# An antibody Fv against a Haemophilus LysM protein

A tyrosine on a short helix is the landmark of this site, with an arginine one turn further along and polar loops on either side. The target is a LysM peptidoglycan-binding domain-containing protein from Haemophilus, possibly just one domain of it.

Target sequence: MCIRDRNSSVNNINKNLKKEKNTQTNNQKNIIPLYHKVTKNQTLYAISREYNIPVNILLSLNPHLKNGKVITGQKIRLREK

Starting Fv: VH: EVQLVESGGGLVQPGGSLRLSCAASGLTVSDYLMRWVRQAPGKGLEWVSLIEPDGVTVYADSVKGRFIISRHNSKNILYLQMNSLRAEDTAVYFCARQHDITYMDVWGQGTAVTVSA VL: DIQLTQSPSFLSASVGDRVTITCRASQGILAILAWYQQKPGRAPKLLIYAADDLQSGVPSRFSGSGSGTVFTLTISSLQPEDFATYYCQQSYNYYLTFGQGTKLEIK

Modelled complex:
């Protein structure tokens, strides 16, 4: 039993290091689409959490959300083009 | 008719525990962001905790690590488990339904908690 | 935390008077502000949401205005049943805060 059960074996450590790099790169570029379609009962807080985008940034990107209200099926802009 | 009714308040010693209940009728607790708000005697309103429809919970710093918000969806009840109680936790506790991110439109009448030796 | 400061903290006025209560936020919160009325021994009651929208069933003598950092609640003709404590509330983020309250007494 080695530290691998917490972090992986030596062979898996090398895979994990590469996986972490790829995950970081992908997270920065590929996770954030231009729009998110609001699901049932979803709050703007939940959208903020899903994409790690502060609510104030979401509100600035979506000025039509006067009071932060979102409606199921609505498209919420997540970033500049 | 939409109604929230709190219960489970009472007198408890410092360091003790108490579980508050908020029974809902006319609304489904798991469909809404739900909050606990408290008011110490003669003081203003203070937010305590929330639970989102997806089950994510958030706590005020003053209660984090001591209080646990939860719900029982089939019973349609919201809970607040209060552990390691302090005199400063003495208050009337309200549950409330938050409508989207802007306001709380349905409130219970509150249940009183007194933490005293 | 977004701090809300109400002024005045205490107000005494006569039936029929026009009353204005101010709420100032420590940062911009757009129009994500609500006003509540609370009578002794009772739960708060929502009056105004989204800074200026009147909740259903609330008398039209109540109105709200403002955006950004400064907001007002106005009672255009004070009635005996309006004595209460009034709170503003922001929910711009998860960490909801209330103003300290304005106690309104009717002469």
């Amino acid at each position: 039993m080695c530290i691998r059960d917490r972090n992986s074996s030596v062979n898996n450590i090398n895979k994990n290091l590469k996986k972490e790099k790829n995950t970081q790169t992908n997270n920065q570029k590929n996770i954030i689409p231009l729009y998110h379609k609001v699901t049932k009962n979803q709050t703007l807080y939940a959208i903020s959490r899903e994409y790690n985008i502060p609510v104030n940034i979401l509100l600035s990107l979506n000025p039509h959300l006067k009071n932060g209200k979102v409606i199921t099926g609505q498209k919420i802009r997540l970033r500049e083009k | 008719e939409v109604q929230l009714v709190e219960s489970g308040g009472g007198l408890v010693q410092p360091g003790g525990s108490l579980r508050l209940s908020c029974a809902a009728s006319g609304l489904t607790v798991s469909d809404y962001l739900m909050r606990w708000v408290r008011q110490a005697p003669g003081k203003g309103l203070e937010w305590v905790s929330l639970i989102e429809p997806d089950g994510v919970t958030v706590y005020a710093d003053s209660v984090k690590g001591r209080f646990i918000i939860s719900r029982h969806n089939s019973k349609n009840i919201l809970y607040l488990q209060m552990n390691s109680l302090r005199a400063e936790d003495t208050a009337v506790y309200f549950c409330a339904r938050q409508h989207d991110i802007t306001y709380m439109d349905v409130w219970g009448q509150g249940t009183a908690v007194t933490v005293s030796a | 935390d977004i701090q809300l400061t109400q002024s005045p903290s205490f107000l005494s006025a006569s039936v029929g008077d026009r009353v204005t209560i101010t709420c100032r936020a420590s940062q911009g919160i757009l129009a994500i502000l609500a006003w509540y009325q609370q009578k002794p021994g009772r739960a708060p009651k929502l009056l105004i949401y989204a800074a200026d929208d009147l909740q259903s069933g609330v008398p039209s003598r109540f109105s709200g205005s403002g955006s950004g950092t400064v907001f007002t609640l106005t009672i255009s003709s004070l009635q005996p049943e309006d004595f209460a404590t009034y709170y503003c509330q922001q929910s711009y983020n998860y960490y909801l805060t209330f103003g300290q309250g304005t106690k309104l007494e009717i002469k």

All structures and binding effects here come from modelling, and none is an experimental result. Numbering runs sequentially along each chain, without an antibody numbering scheme. Binder residues are labelled heavy or light, and unlabelled residues belong to the target.

The tyrosine is Y45, which initially meets heavy L33, E52 and I101, along with the light chain's CDR-L3. The arginine, R49, faces CDR-H2 and light Y94. Each mutant is compared with the parent sequence, meaning the best design up to that point.

## Around Y45 and the neighbouring helix

Heavy R35F with light Y92W is predicted to destabilize the complex severely. In the parent sequence, heavy R35 in CDR-H1 only grazes Y45, while light Y92 in CDR-L3 rests on N56. The mutant has no reliable modelled pose, so its contacts are unknown. Losing a charge near Y45 or fitting a larger ring beside N56 could each be responsible.

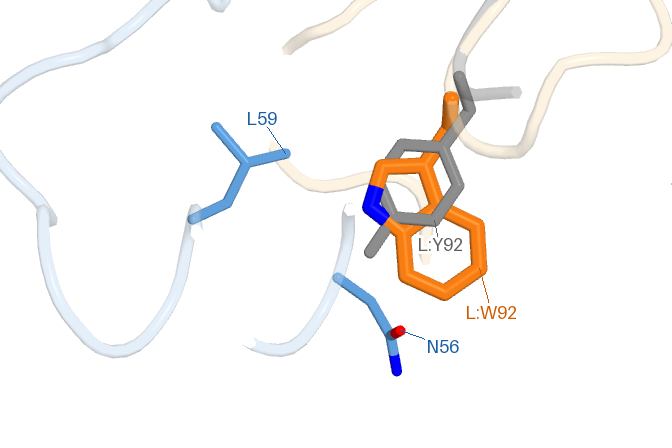
Light Y92W near target N56 and L59, with the old side chain in gray, the new one in orange and target residues in blue. These views use one predicted model apiece and draw its polar contacts as dashes; the text goes by what most predictions agree on, which may be fewer bonds.

Light L30K/S91N is expected to be a weaker binder. In CDR-L1, light L30 lies against L59, whereas the lysine hardly reaches L59 or S60. Light S91 makes a backbone hydrogen bond to Y45, but the asparagine keeps only a marginal contact. The pose shifts, and light N93 loses its own backbone bond to Y45. New contacts, including a hydrogen bond from heavy Q98 to Y45, apparently fail to compensate, though neither substitution can be blamed individually.

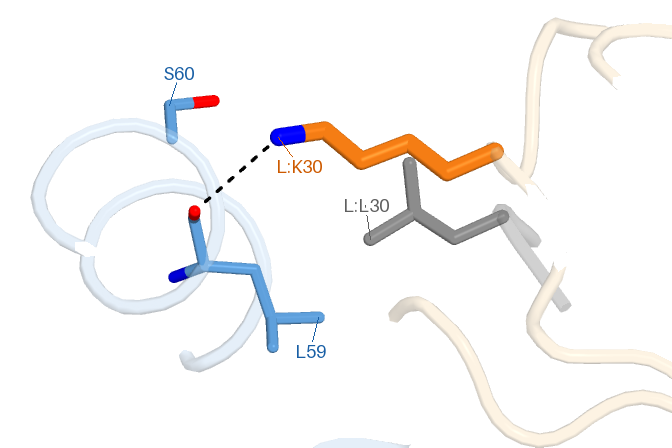
Light L30K beside target L59 and S60.

Heavy I101E is predicted to impair binding drastically. This CDR-H3 isoleucine nestles against L44, Y45 and G68, and with glutamate the model finds no dependable pose. A likely reason is that a carboxylate pays heavily for leaving water to enter such a nonpolar spot.

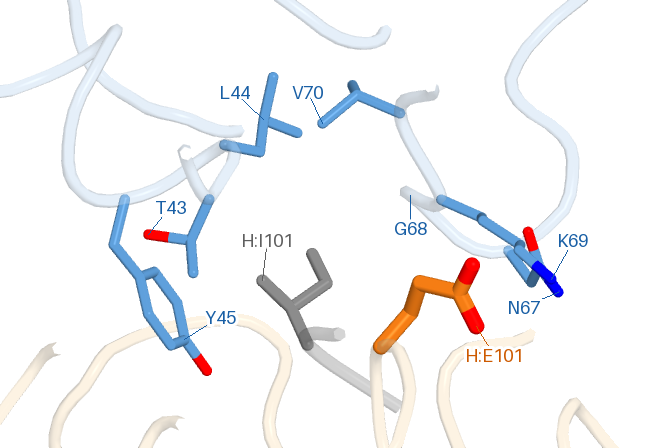
Heavy I101E laid onto the parent's pose, near target L44, Y45 and G68.

With light Y94W, the substitution is predicted to destabilize the complex. The CDR-L3 tyrosine both leans on Y45 and hydrogen-bonds to R49. Tryptophan keeps the Y45 contact but has no oxygen to accept a bond from the arginine. The pose also moves, taking heavy E52 out of its packing against T43. Extra ring surface seems a poor trade for a polar partner to R49.

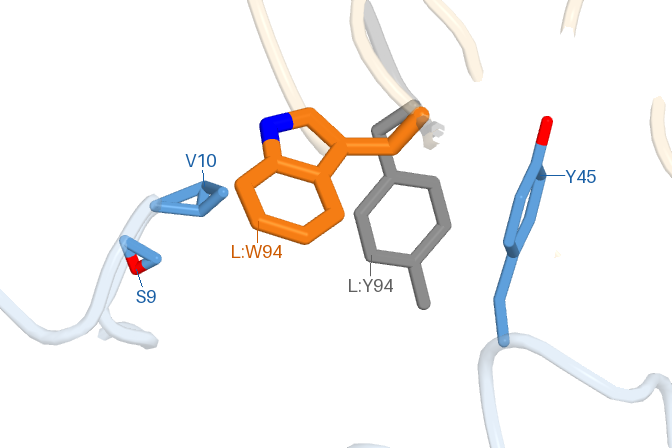
Light Y94W with target Y45, S9 and V10, the old binder laid onto the new pose.

Heavy I101F is expected to be a much weaker binder. Phenylalanine keeps the hydrophobic character that isoleucine brings to L44, Y45 and G68, yet no convincing pose emerges. Together with the glutamate result, this suggests that the spot selects for shape as well as polarity, with too little room for a rigid ring.

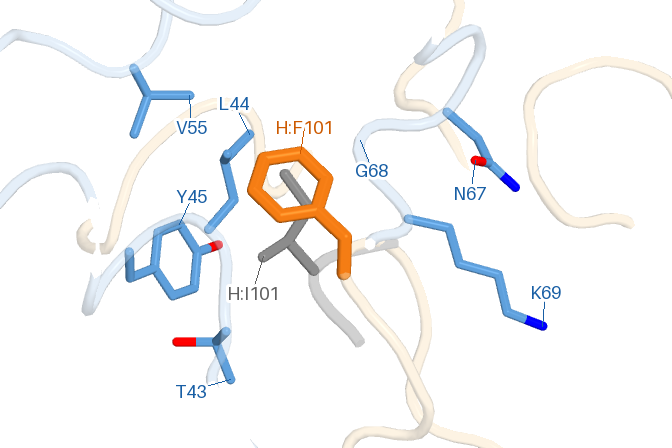
Heavy I101F laid onto the parent's pose, near target L44, Y45 and G68.

Light L30F is predicted to improve binding. Leucine reaches only L59, while phenylalanine spreads across both N56 and L59. The broader coverage of this helix plausibly helps in the present setting, although it does not establish that a ring is required. The parent sequence now carries light F30.

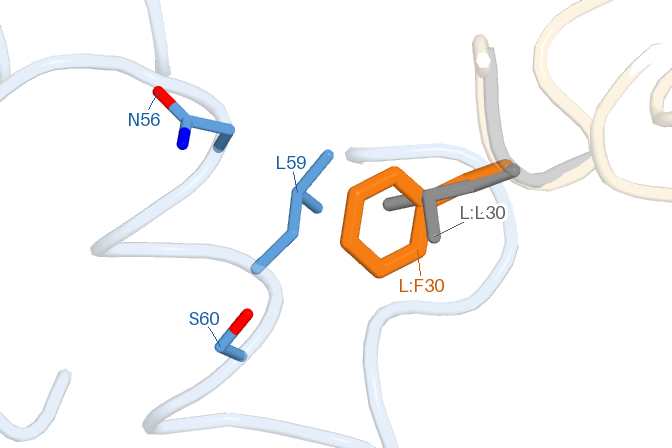
Light L30F against target N56, L59 and S60, the old binder laid onto the new pose.

## The charged residues R49 and K69

Heavy D54N with light Y95E is predicted to impair binding sharply. Heavy D54 in CDR-H2 forms a salt bridge with R49, which the neutral asparagine scarcely contacts. Light Y95 rests on R6 and hydrogen-bonds to its backbone, while glutamate finds no lasting partner. Heavy E52 also lets go of T43 and heavy D31 stops packing against N41, although heavy R35 gains a hydrogen bond to Y45. The lost salt bridge is a reasonable suspect, but the pairing leaves that unproven.

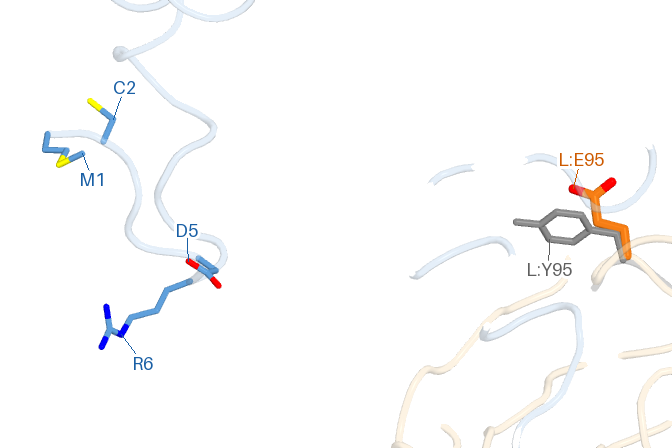
Light Y95E near target M1, C2, D5 and R6.

Combining heavy E52F and light S91R is predicted to destabilize the complex greatly. Heavy E52 normally bonds to and packs against T43 while forming a salt bridge with R49, and light S91 supplies a backbone bond to Y45. The mutant cannot be placed with confidence. Phenylalanine removes the acid and arginine may crowd Y45, so either could account for the loss.

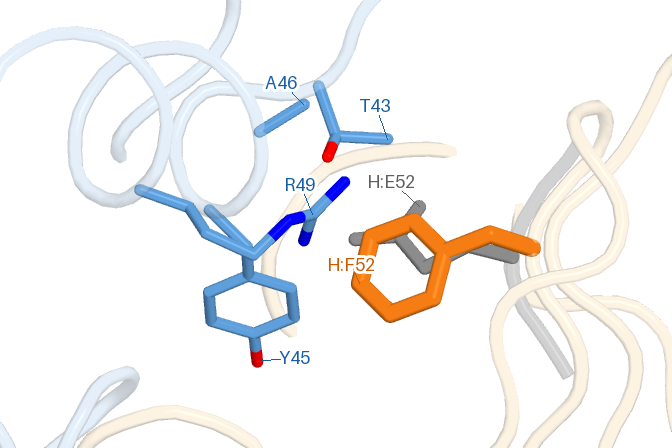
Heavy E52F laid onto the parent's pose, near target T43, Y45, A46 and R49.

Heavy D100V is expected to be a far weaker binder. The CDR-H3 aspartate lies against K69, without a modelled salt bridge, and the valine mutant yields no trustworthy pose. That modest contact hardly explains so large an effect. The acid may complement the lysine's charge or help shape the loop that presents heavy I101.

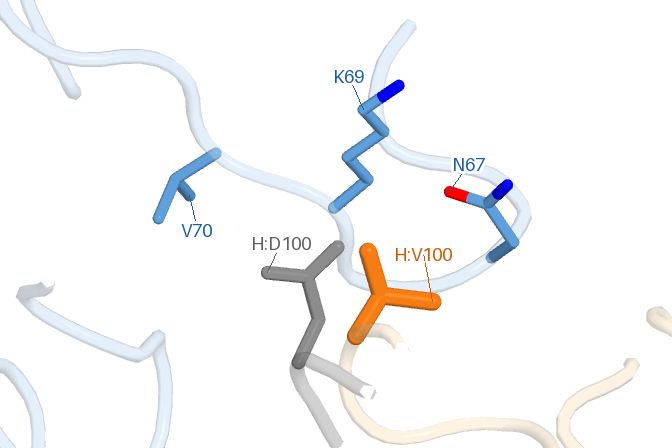
Heavy D100V near target N67, K69 and V70.

Light Y94E is predicted to stabilize the complex. Glutamate still packs against Y45 and replaces the tyrosine's hydrogen bond to R49 with a salt bridge. As the pose adjusts, heavy R35 hydrogen-bonds to Y45, light Y92 bonds to the N56 backbone, and heavy L33 takes over the T43 contact from heavy E52. Tryptophan, tyrosine and glutamate thus rank in order of their ability to partner an arginine, which suggests that R49 sets the preference here. Light E94 joins the parent sequence.

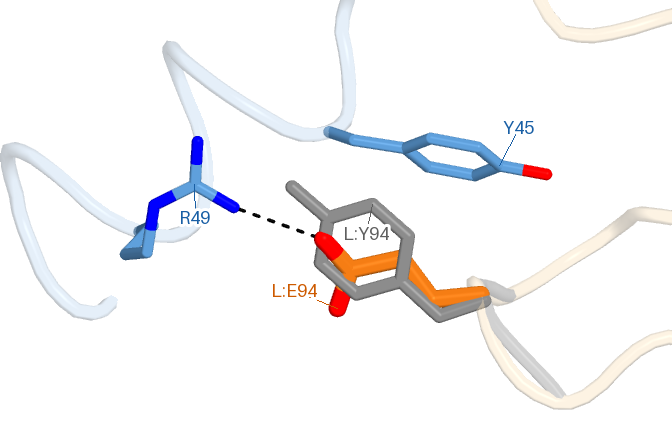
Light Y94E with target Y45 and R49, the old binder laid onto the new pose.

## The rim near K66, N56 and R49

Heavy V56Y with light A31L is expected to be a stronger binder. At heavy position 56 in CDR-H2, valine and tyrosine both lie against R49. In CDR-L1, light A31 only brushes K66, whereas leucine is long enough to pack against it, presumably along the lysine's hydrocarbon stem. The pose shifts, and light Y92 gives up its hydrogen bond to N56 while gaining contact with L59. This comparison alone cannot divide the credit, and both substitutions are carried forward.

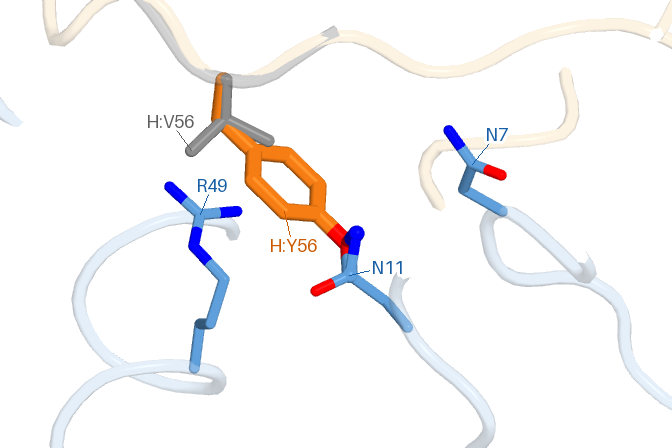
Heavy V56Y near target R49, N7 and N11, the old binder laid onto the new pose.

Heavy H99N together with light Y92L is predicted to improve binding. In CDR-H3, heavy H99 just skims K69, and the asparagine has no persistent target contact. Light Y92 rests on N56 and L59, while leucine sits only loosely near Y45, V55, N56 and L59. Both positions lose contact, so the contacts do not explain the gain. Both substitutions enter the parent sequence.

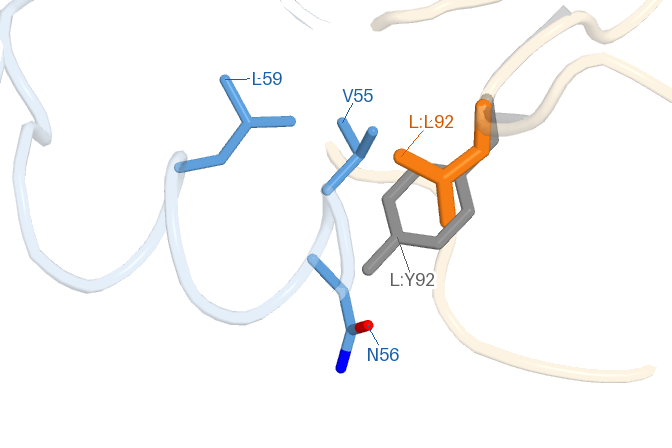
Light Y92L near target V55, N56 and L59, the old binder laid onto the new pose.

Light F30Y is predicted to leave binding essentially unchanged. The ring still covers N56 and L59, and its hydroxyl adds a hydrogen bond to the N56 backbone. That bond may simply replace one with water, for little net return. Light F30 stays.

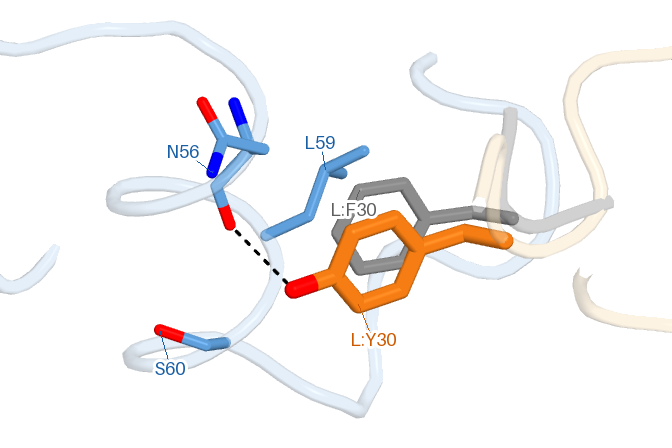
Light F30Y beside target N56, L59 and S60.

The reversion heavy Y56V is expected to bind about as well as the parent sequence. Either side chain packs against R49, so the ring seems to offer nothing special. This points to light A31L as the likelier source of the earlier paired gain, with the caveat that the background has since changed. Heavy Y56 is retained.

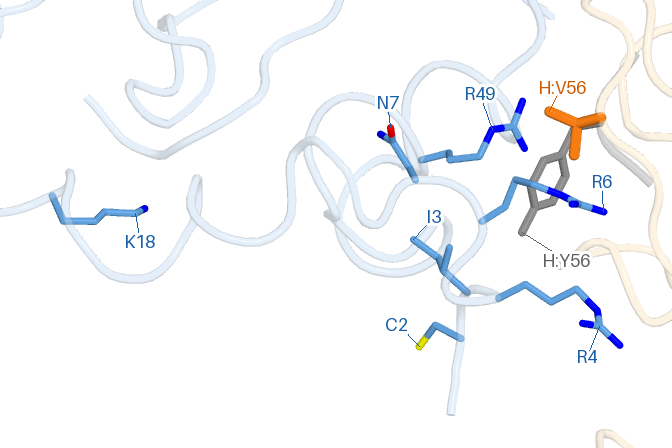
Heavy Y56V with target R49, R6 and N7 among the surrounding residues.

For light F30G, the predicted stability of the complex is about the same. Glycine gives up the ring's contacts with N56 and L59, but the pose shifts and light L92 settles against V55 and N56. The leucine may be compensating, which would explain how phenylalanine can help while light position 92 is tyrosine yet be dispensable now. The parent sequence keeps light F30.

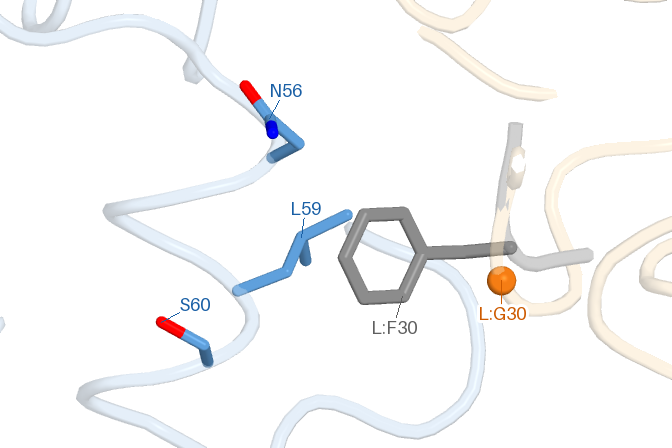
Light F30G beside target N56, L59 and S60.

## CDR-L3 and the CDR-H2 turn

Light Y95Q is predicted to have no appreciable effect on binding. The tyrosine's earlier contact with R6 is already absent from the current parent sequence, and glutamine makes no stable contact either. With nothing evident to gain or lose, light Y95 remains.

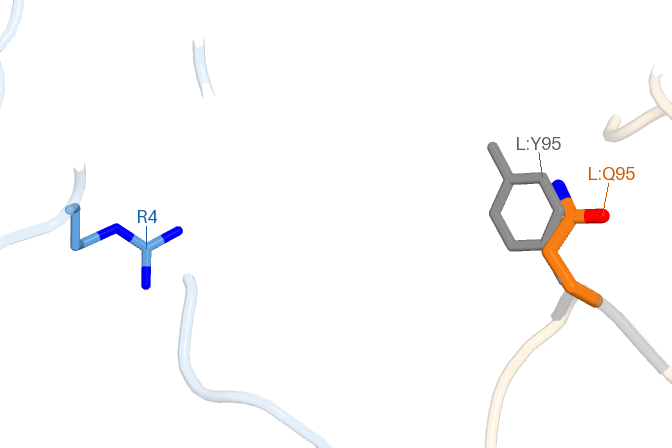
Light Y95Q near target R4.

Heavy G55D is expected to be neither a stronger nor a weaker binder. The pose moves, but neither glycine nor aspartate holds a contact with the target. An extra acid in CDR-H2 apparently brings little unless it reaches a partner, and the substitution is not kept.

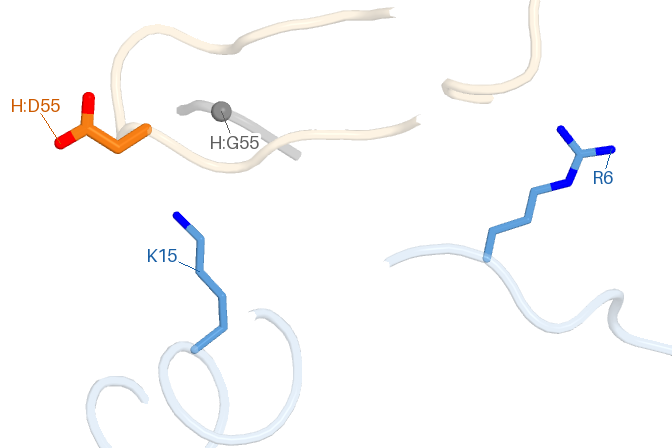
Heavy G55D near target R6 and K15.

Heavy E52R/D54G is predicted to destabilize the complex profoundly. Both original acids form salt bridges with R49, and heavy E52 also lies against Y45. The mutant removes both negative charges and puts a positive one near the target's arginine, and no credible pose results. Lost attraction and added repulsion are plausible causes, though their shares cannot be separated.

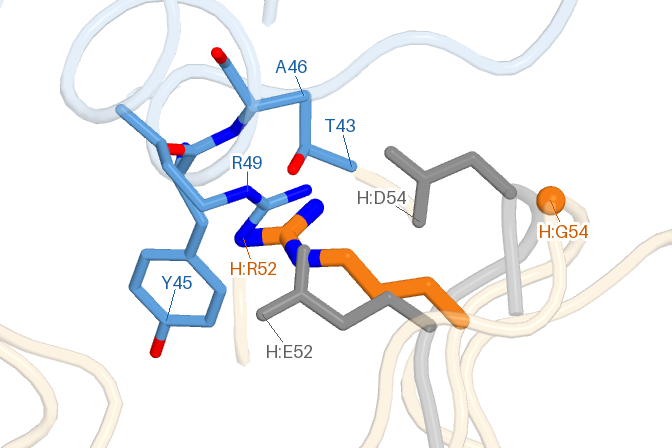
Heavy E52R/D54G laid onto the parent's pose, near target T43, Y45, A46 and R49.

## What the site asks of a binder

The best design carries heavy V56Y/H99N and light L30F/A31L/Y92L/Y94E. It is expected to be a much stronger binder than the starting Fv, and its interface is modelled with confidence.

Final Fv: VH: EVQLVESGGGLVQPGGSLRLSCAASGLTVSDYLMRWVRQAPGKGLEWVSLIEPDGYTVYADSVKGRFIISRHNSKNILYLQMNSLRAEDTAVYFCARQNDITYMDVWGQGTAVTVSA VL: DIQLTQSPSFLSASVGDRVTITCRASQGIFLILAWYQQKPGRAPKLLIYAADDLQSGVPSRFSGSGSGTVFTLTISSLQPEDFATYYCQQSLNEYLTFGQGTKLEIK

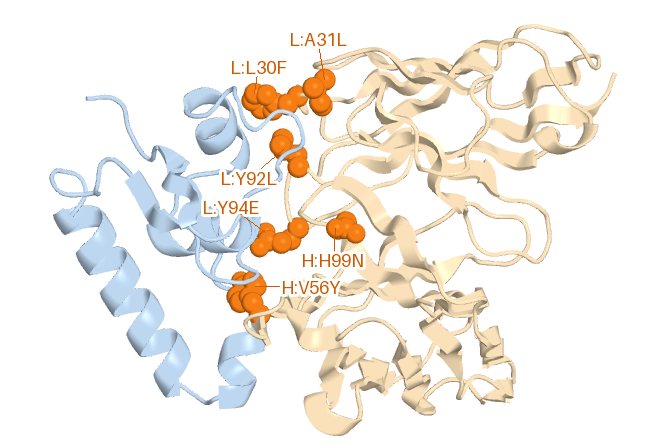
The whole final complex, with the target in pale blue, the binder in pale orange and side chains that differ from the start as orange spheres.

The predictions favor a close enclosure of Y45. Heavy L33, L50 and I101 pack against it, heavy R35 and Q98 provide hydrogen bonds, and light S91 and N93 add backbone bonds. Heavy position 101 appears to need a compact aliphatic side chain, and heavy D100 beside K69 is best preserved.

At R49, the models favor acids that actually reach the arginine: heavy E52, heavy D54 and light E94. The evidence is cleanest for light E94, since the other two change only in paired mutants.

The rim looks more forgiving. Leucine at light position 31 probably helps against K66, and light positions 30 and 92 seem able to share the nonpolar coverage around N56 and L59. Heavy positions 55 and 56 and light position 95 tolerate the alternatives tried in the final background.

The predictions argue against an acid or a ring at heavy position 101, valine at heavy position 100, tryptophan at light position 94, and combinations that enlarge light S91 or strip the acids from around R49.